Side-chain replacements in a minibinder against a rhodanese-like protein

The target is a rhodanese-like domain-containing protein from Terriglobales.

Target sequence: MKTLTVEELVQTLNANGAKPLLFHVGSHMLYVQAHIPGSEYLGASSTSQGIQNLAKRVSDLPKKTAIVLYCGCCPWSHCPNVNPAYDTLRQMGFTNVKVLYLANNFGTDWVDKGYPVAKGD

Starting binder: DLSEEELFREFFRHEYAQFLNFLAYYRRRNPGLSDEEWKAMEAALLREFMRYVRADFREELAARRRQ

Every structure and every verdict on binding here comes from computed prediction, not measurement.

The first variant changes F to K at position 11 and E to L at position 15, both in the binder's first helix. It scores far below the starting design, which remains the working design. Originally, F11 rests against the target's T47 and E15 hydrogen bonds to the target's S27. The variant cannot be placed on the target with confidence. Lysine puts a charge where a ring sat, and leucine's side chain cannot hydrogen bond, so either could be responsible.

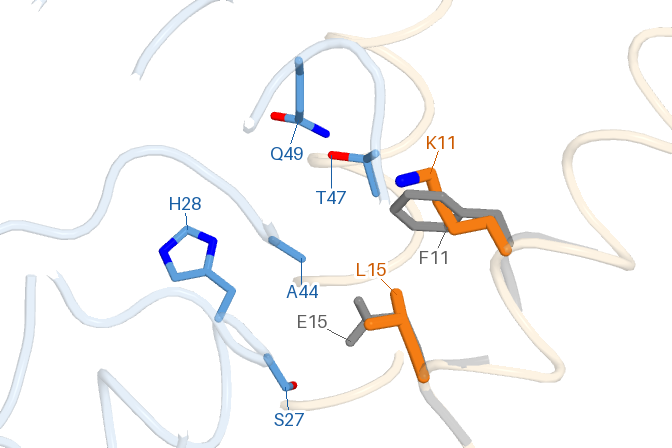
E to L at 15 and F to K at 11, laid onto the earlier pose near target S27 and T47, with old side chains gray, new ones orange and target residues blue. Each close-up shows one of several predicted models, with close polar atoms joined by dashes; the text follows the consensus of the predictions, so the two can differ.

Changing N to S at position 21 and Y to W at position 25, also in the first helix, gives a variant that scores above the working design. N21 only grazes the target's C73, whereas the shorter serine hydrogen bonds to its backbone. W25 keeps the tyrosine's contacts and hydrogen bonds with target G107 and D112, and its larger ring also reaches V111. Both gains plausibly help, although binder D56 loses a backbone hydrogen bond to target Q49. The pair is carried forward.

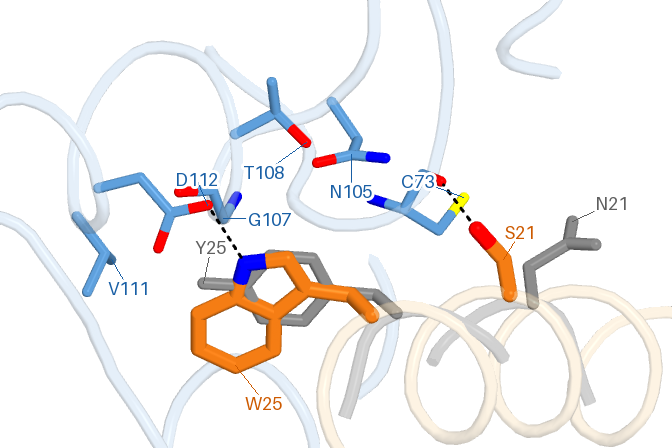
Y to W at 25 and N to S at 21, with target C73, G107, V111 and D112.

Next come R to Q at position 28, in the first helix, and E to Y at position 60, in the second. This variant scores far below the working design. R28 has only a faint contact with target T108, but E60 nestles against target T47 and S48, hydrogen bonding to S48 and to the backbone of S48 and Q49. Neither new residue holds a steady contact. A bulky ring may fit poorly where the carboxylate meets the backbone.

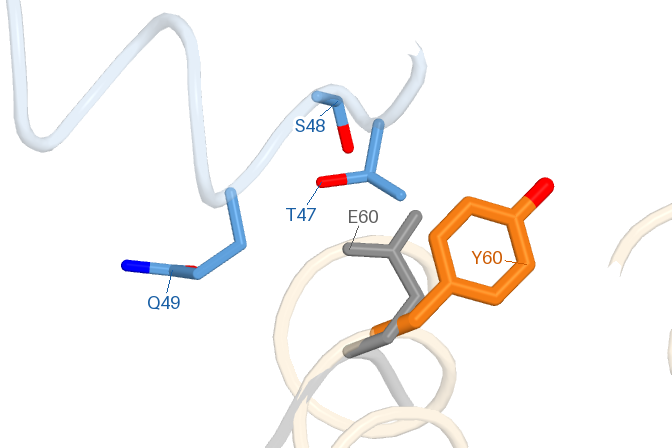
E to Y at 60, with target T47, S48 and Q49.

Pairing the same R to Q at position 28 with Y to H at position 52 yields a score below the working design. Y52, in the second helix, lies across the target's H28, M29 and V32. The smaller, more polar histidine keeps H28 and M29 but misses V32. Reduced nonpolar coverage is a reasonable explanation, though Q28 again makes no steady contact and may share the cost.

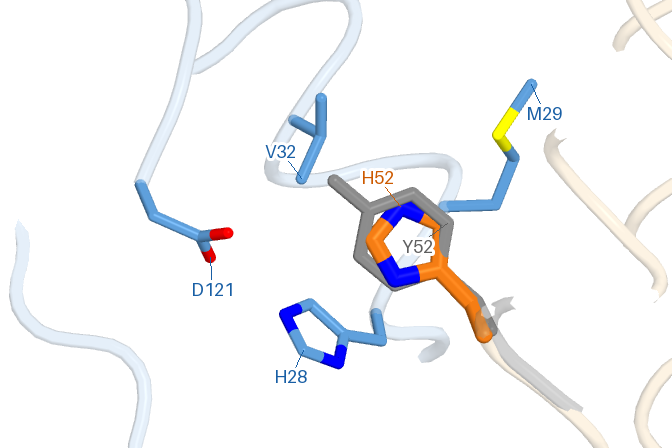
Y to H at 52, with target H28, M29 and V32.

With F to E at position 22 and R to E at position 66, the binder scores far below the working design. F22, in the first helix, sits against target L30 and Q33, while R66, at the end of the second, just brushes target Q52. No reliable binding arrangement emerges. Putting a charge against leucine looks like the larger problem, since covering a carboxylate strips it of water without offering a partner.

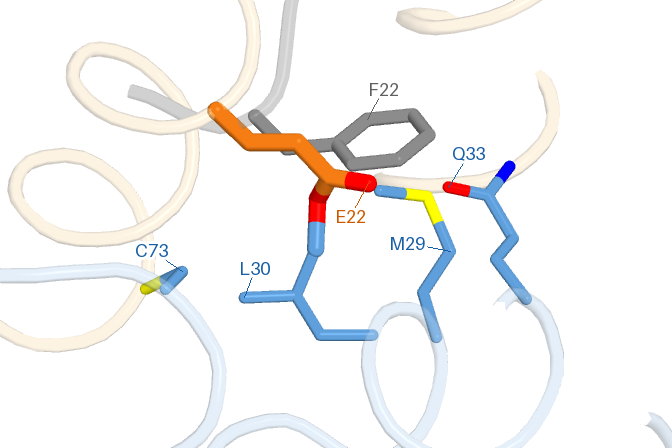
F to E at 22, with target M29, L30 and Q33.

Another variant combines F to Y at position 49 with E to A at position 60, both in the second helix. It scores about level with the working design and is not kept. F49 contacts target M29; tyrosine adds L30 and a hydrogen bond to S27. Alanine gives up the glutamate's hydrogen bonds and touches only target Q49. Elsewhere, binder Q18 shifts its hydrogen bonding and reaches target N81. Gains may be offsetting losses, but E60 is evidently dispensable in this setting.

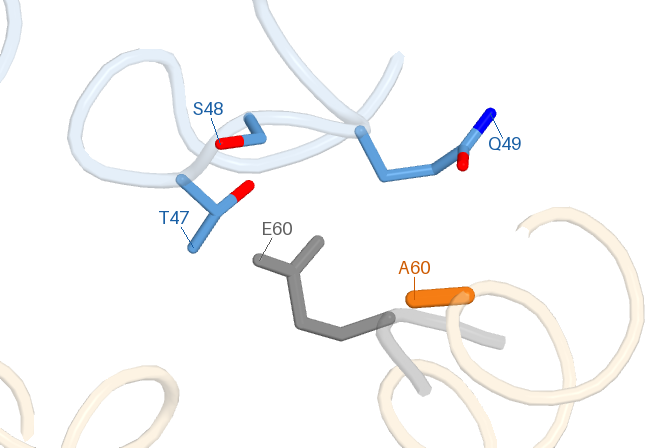
E to A at 60, with target T47, S48 and Q49.

Replacing R with E at position 28 and A with P at position 63 leaves the binder scoring far below the working design. A63, late in the second helix, fits against target S48 and Q49 and makes a backbone hydrogen bond to Q52. Proline keeps only a slight touch on Q49 and, lacking an amide hydrogen, may distort the helix. E28 loses the weak contact with target T108 and reverses a charge, which could also matter.

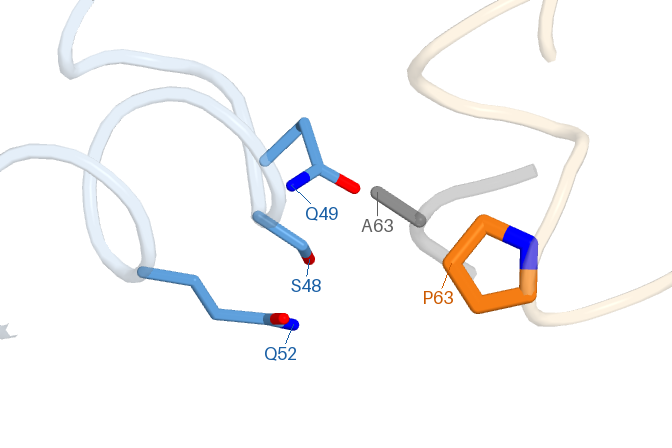
A to P at 63, with target S48, Q49 and Q52.

The combination of R to A at position 29 and E to Q at position 60 scores far below the working design. R29, in the first helix, forms a salt bridge with target D112 that alanine cannot make. Glutamine preserves the shape of E60 without its charge. The modelled complex is too uncertain to show new contacts. Since position 60 tolerates alanine in another variant, the lost salt bridge is the likelier cause.

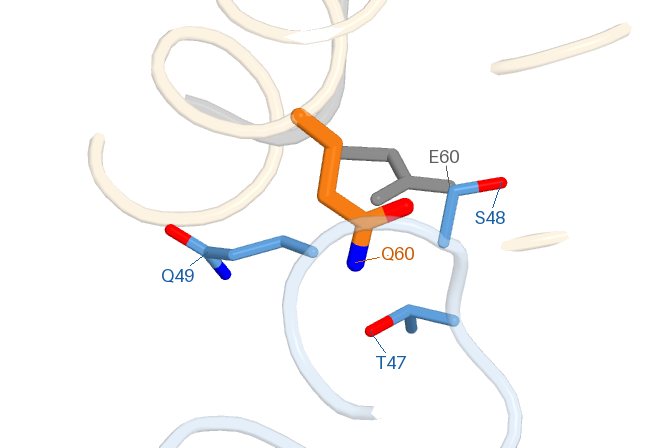
E to Q at 60, laid onto the earlier pose near target T47, S48 and Q49.

A variant with E to L at position 15 and E to R at position 60 scores far below the working design. It removes the carboxylates that hydrogen bond to target S27 and to the S48 and Q49 backbone, and its placement is uncertain. Arginine is long and donates hydrogen bonds, so it probably suits a site for an acceptor poorly.

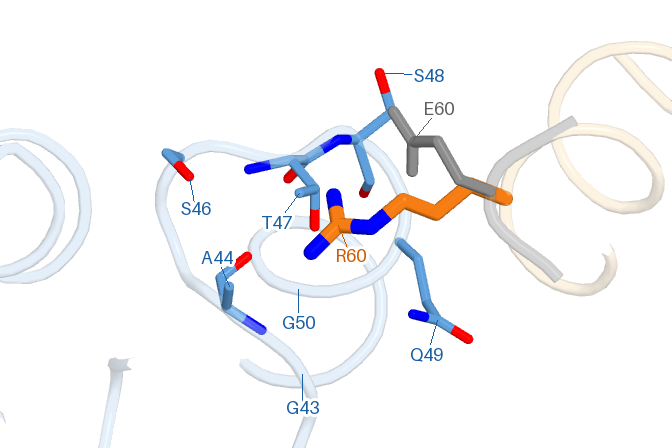
E to R at 60, laid onto the earlier pose near target T47, S48 and Q49.

In the second helix, F to V at position 49 and Y to D at position 52 together score far below the working design. Valine still touches target M29. Aspartate hydrogen bonds to target H28 but abandons the tyrosine's contacts with M29 and V32. Binder E48 also loses M29, and binder D56 loses its hydrogen bond to H28. Despite some new first-helix contacts, small side chains seem unable to replace two rings on this largely nonpolar patch.

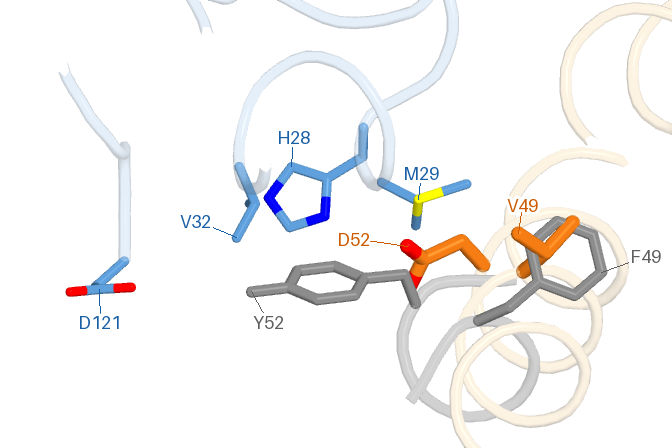
Y to D at 52 and F to V at 49, with target H28, M29 and V32.

The next variant has E to Y at position 48 and E to L at position 59, again in the second helix, and scores far below the working design. Old and new residues touch the same partners, target M29 and Q49 respectively, and binder F22 even gains M29. The contacts do not explain the drop.

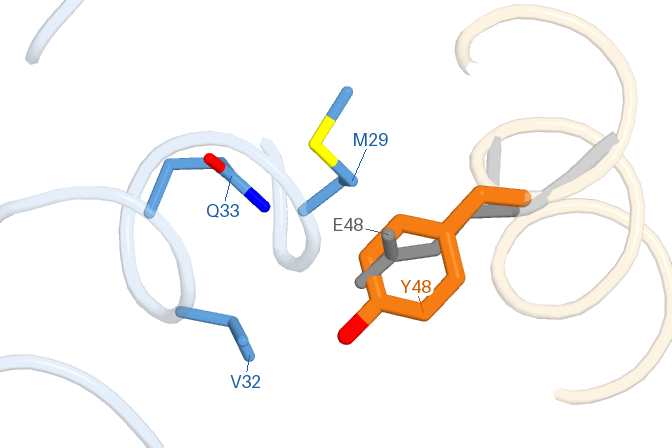
E to Y at 48, with target M29, V32 and Q33.

When E to L at position 15 accompanies E to D at position 48, the variant scores below the working design. Leucine stays against target S27 without the hydrogen bond, and the shorter aspartate hardly reaches target M29. Binder E60 also loses a hydrogen bond to target S48. Because this complex holds together, L15 alone probably does not account for the steeper falls of the earlier variants carrying it.

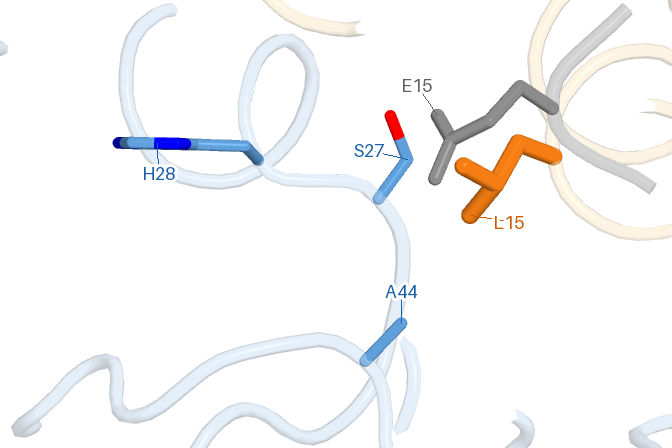
E to L at 15, with target S27, H28 and A44.

Taking E to R at position 15 and E to S at position 48 produces a score far below the working design. The prediction settles on no dependable complex. Arginine reverses the charge beside target S27, and serine is probably too short to reach target M29 as glutamate does. Their separate effects are unknown.

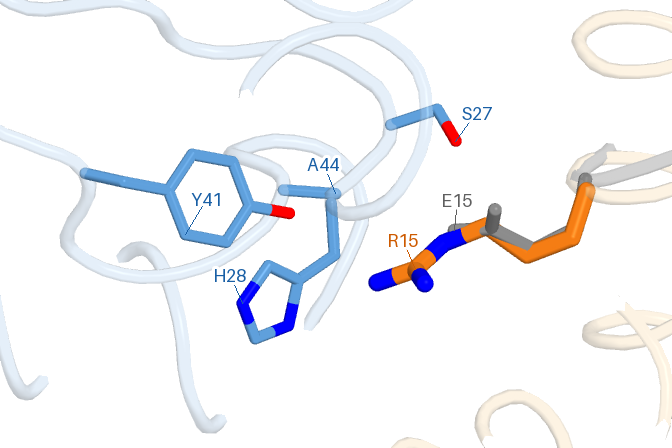
E to R at 15, laid onto the earlier pose near target S27, H28 and A44.

Two first-helix replacements, H to N at position 14 and L to R at position 20, score above the working design and are carried forward. Neither position contacts the target steadily before or after, so the interface offers no explanation. Arginine may suit an exposed position better than leucine, but that is conjecture.

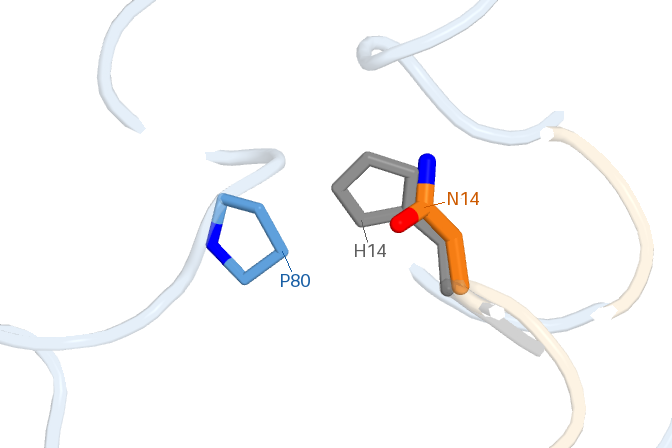
H to N at 14, with target P80.

A variant carrying Y to K at position 26, in the first helix, and L to M at position 46, in the second, scores above the working design. Lysine drops the tyrosine's marginal contact with target Q33, and position 46 has no lasting target contact either way. Any benefit may be indirect, perhaps in how the helices settle together. Both replacements are kept.

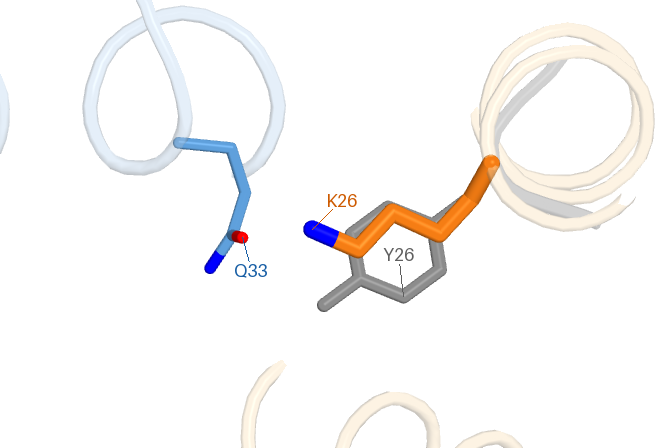
Y to K at 26, with target Q33.

With L to K at position 2, in the opening loop, and E to A at position 59, the variant scores about the same as the working design and is set aside. Position 2 makes no steady target contact, and alanine skims target Q49 just as glutamate does. Little appears to rest on either side chain.

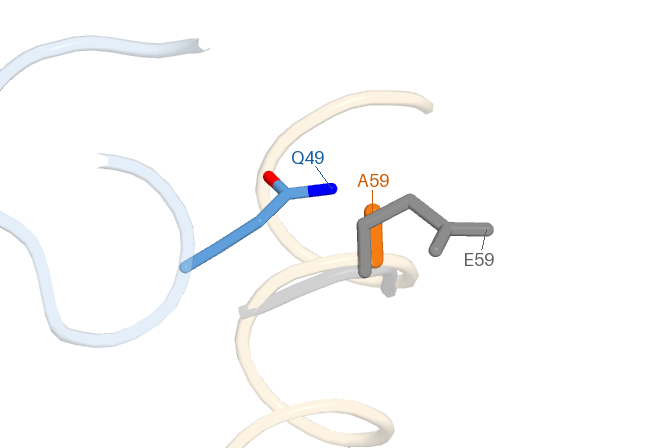
E to A at 59, with target Q49.

Changing A to R at position 17, in the first helix, and K to R at position 39, in the second, scores on a par with the working design, which stays unchanged. None of these residues engages the target consistently, so the arginines presumably face solvent.

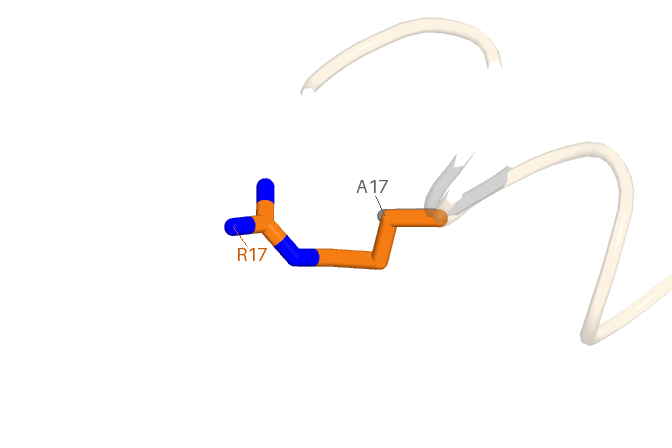
A to R at 17, with no target residue close enough to draw.

Exchanging F to Y at position 22 and Y to F at position 52 scores roughly level with the working design and is not adopted. Y22 keeps target L30 and Q33 and adds a hydrogen bond to Q33. F52 keeps target H28, M29 and V32 but loses the tyrosine's hydrogen bond to D121. The rings seem to matter more than the hydroxyls, although a gain and a loss could be cancelling.

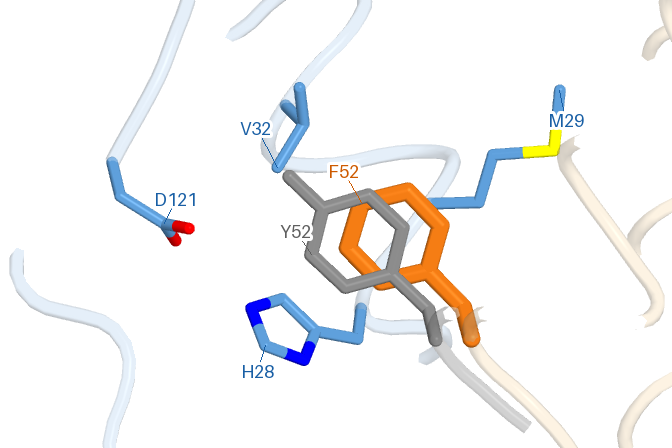
Y to F at 52, with target H28, M29, V32 and D121.

The best design overall carries N14, R20, S21, W25, K26 and M46. It scores far above the starting design, and its interface is predicted with confidence.

Final binder: DLSEEELFREFFRNEYAQFRSFLAWKRRRNPGLSDEEWKAMEAALMREFMRYVRADFREELAARRRQ

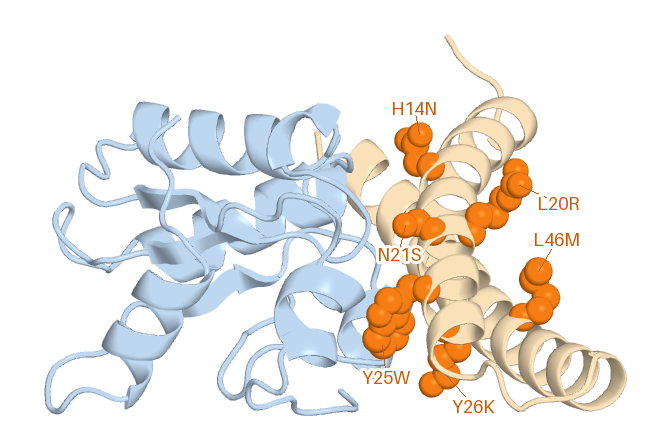
The final complex, with the target pale blue, the binder pale orange and side chains that differ from the start as orange spheres.

The predictions favor aromatic rings at binder positions 22, 49 and 52, covering the target's stretch from H28 to Q33; phenylalanine and tyrosine both appear acceptable. They favor serine at 21 against the backbone of target C73, together with tryptophan at 25 across G107, V111 and D112, and arginine at 29 to pair with D112. Binder F11 beside target T47, E15 beside S27, E48 beside M29 and D56 beside H28 look worth keeping. Near target S48 and Q49, they favor alanine at 63 and glutamate at 60, though alanine at 60 is tolerated alongside binder Y49.

Since all replacements come in pairs, the warnings are inferences: avoid acidic residues in place of the rings at 22 and 52, leucine or arginine at 15, bulky or positive residues at 60, proline at 63 and loss of the arginine at 29. Positions outside the interface also deserve attention, because predicted binding can improve without the replaced residues making any steady target contact.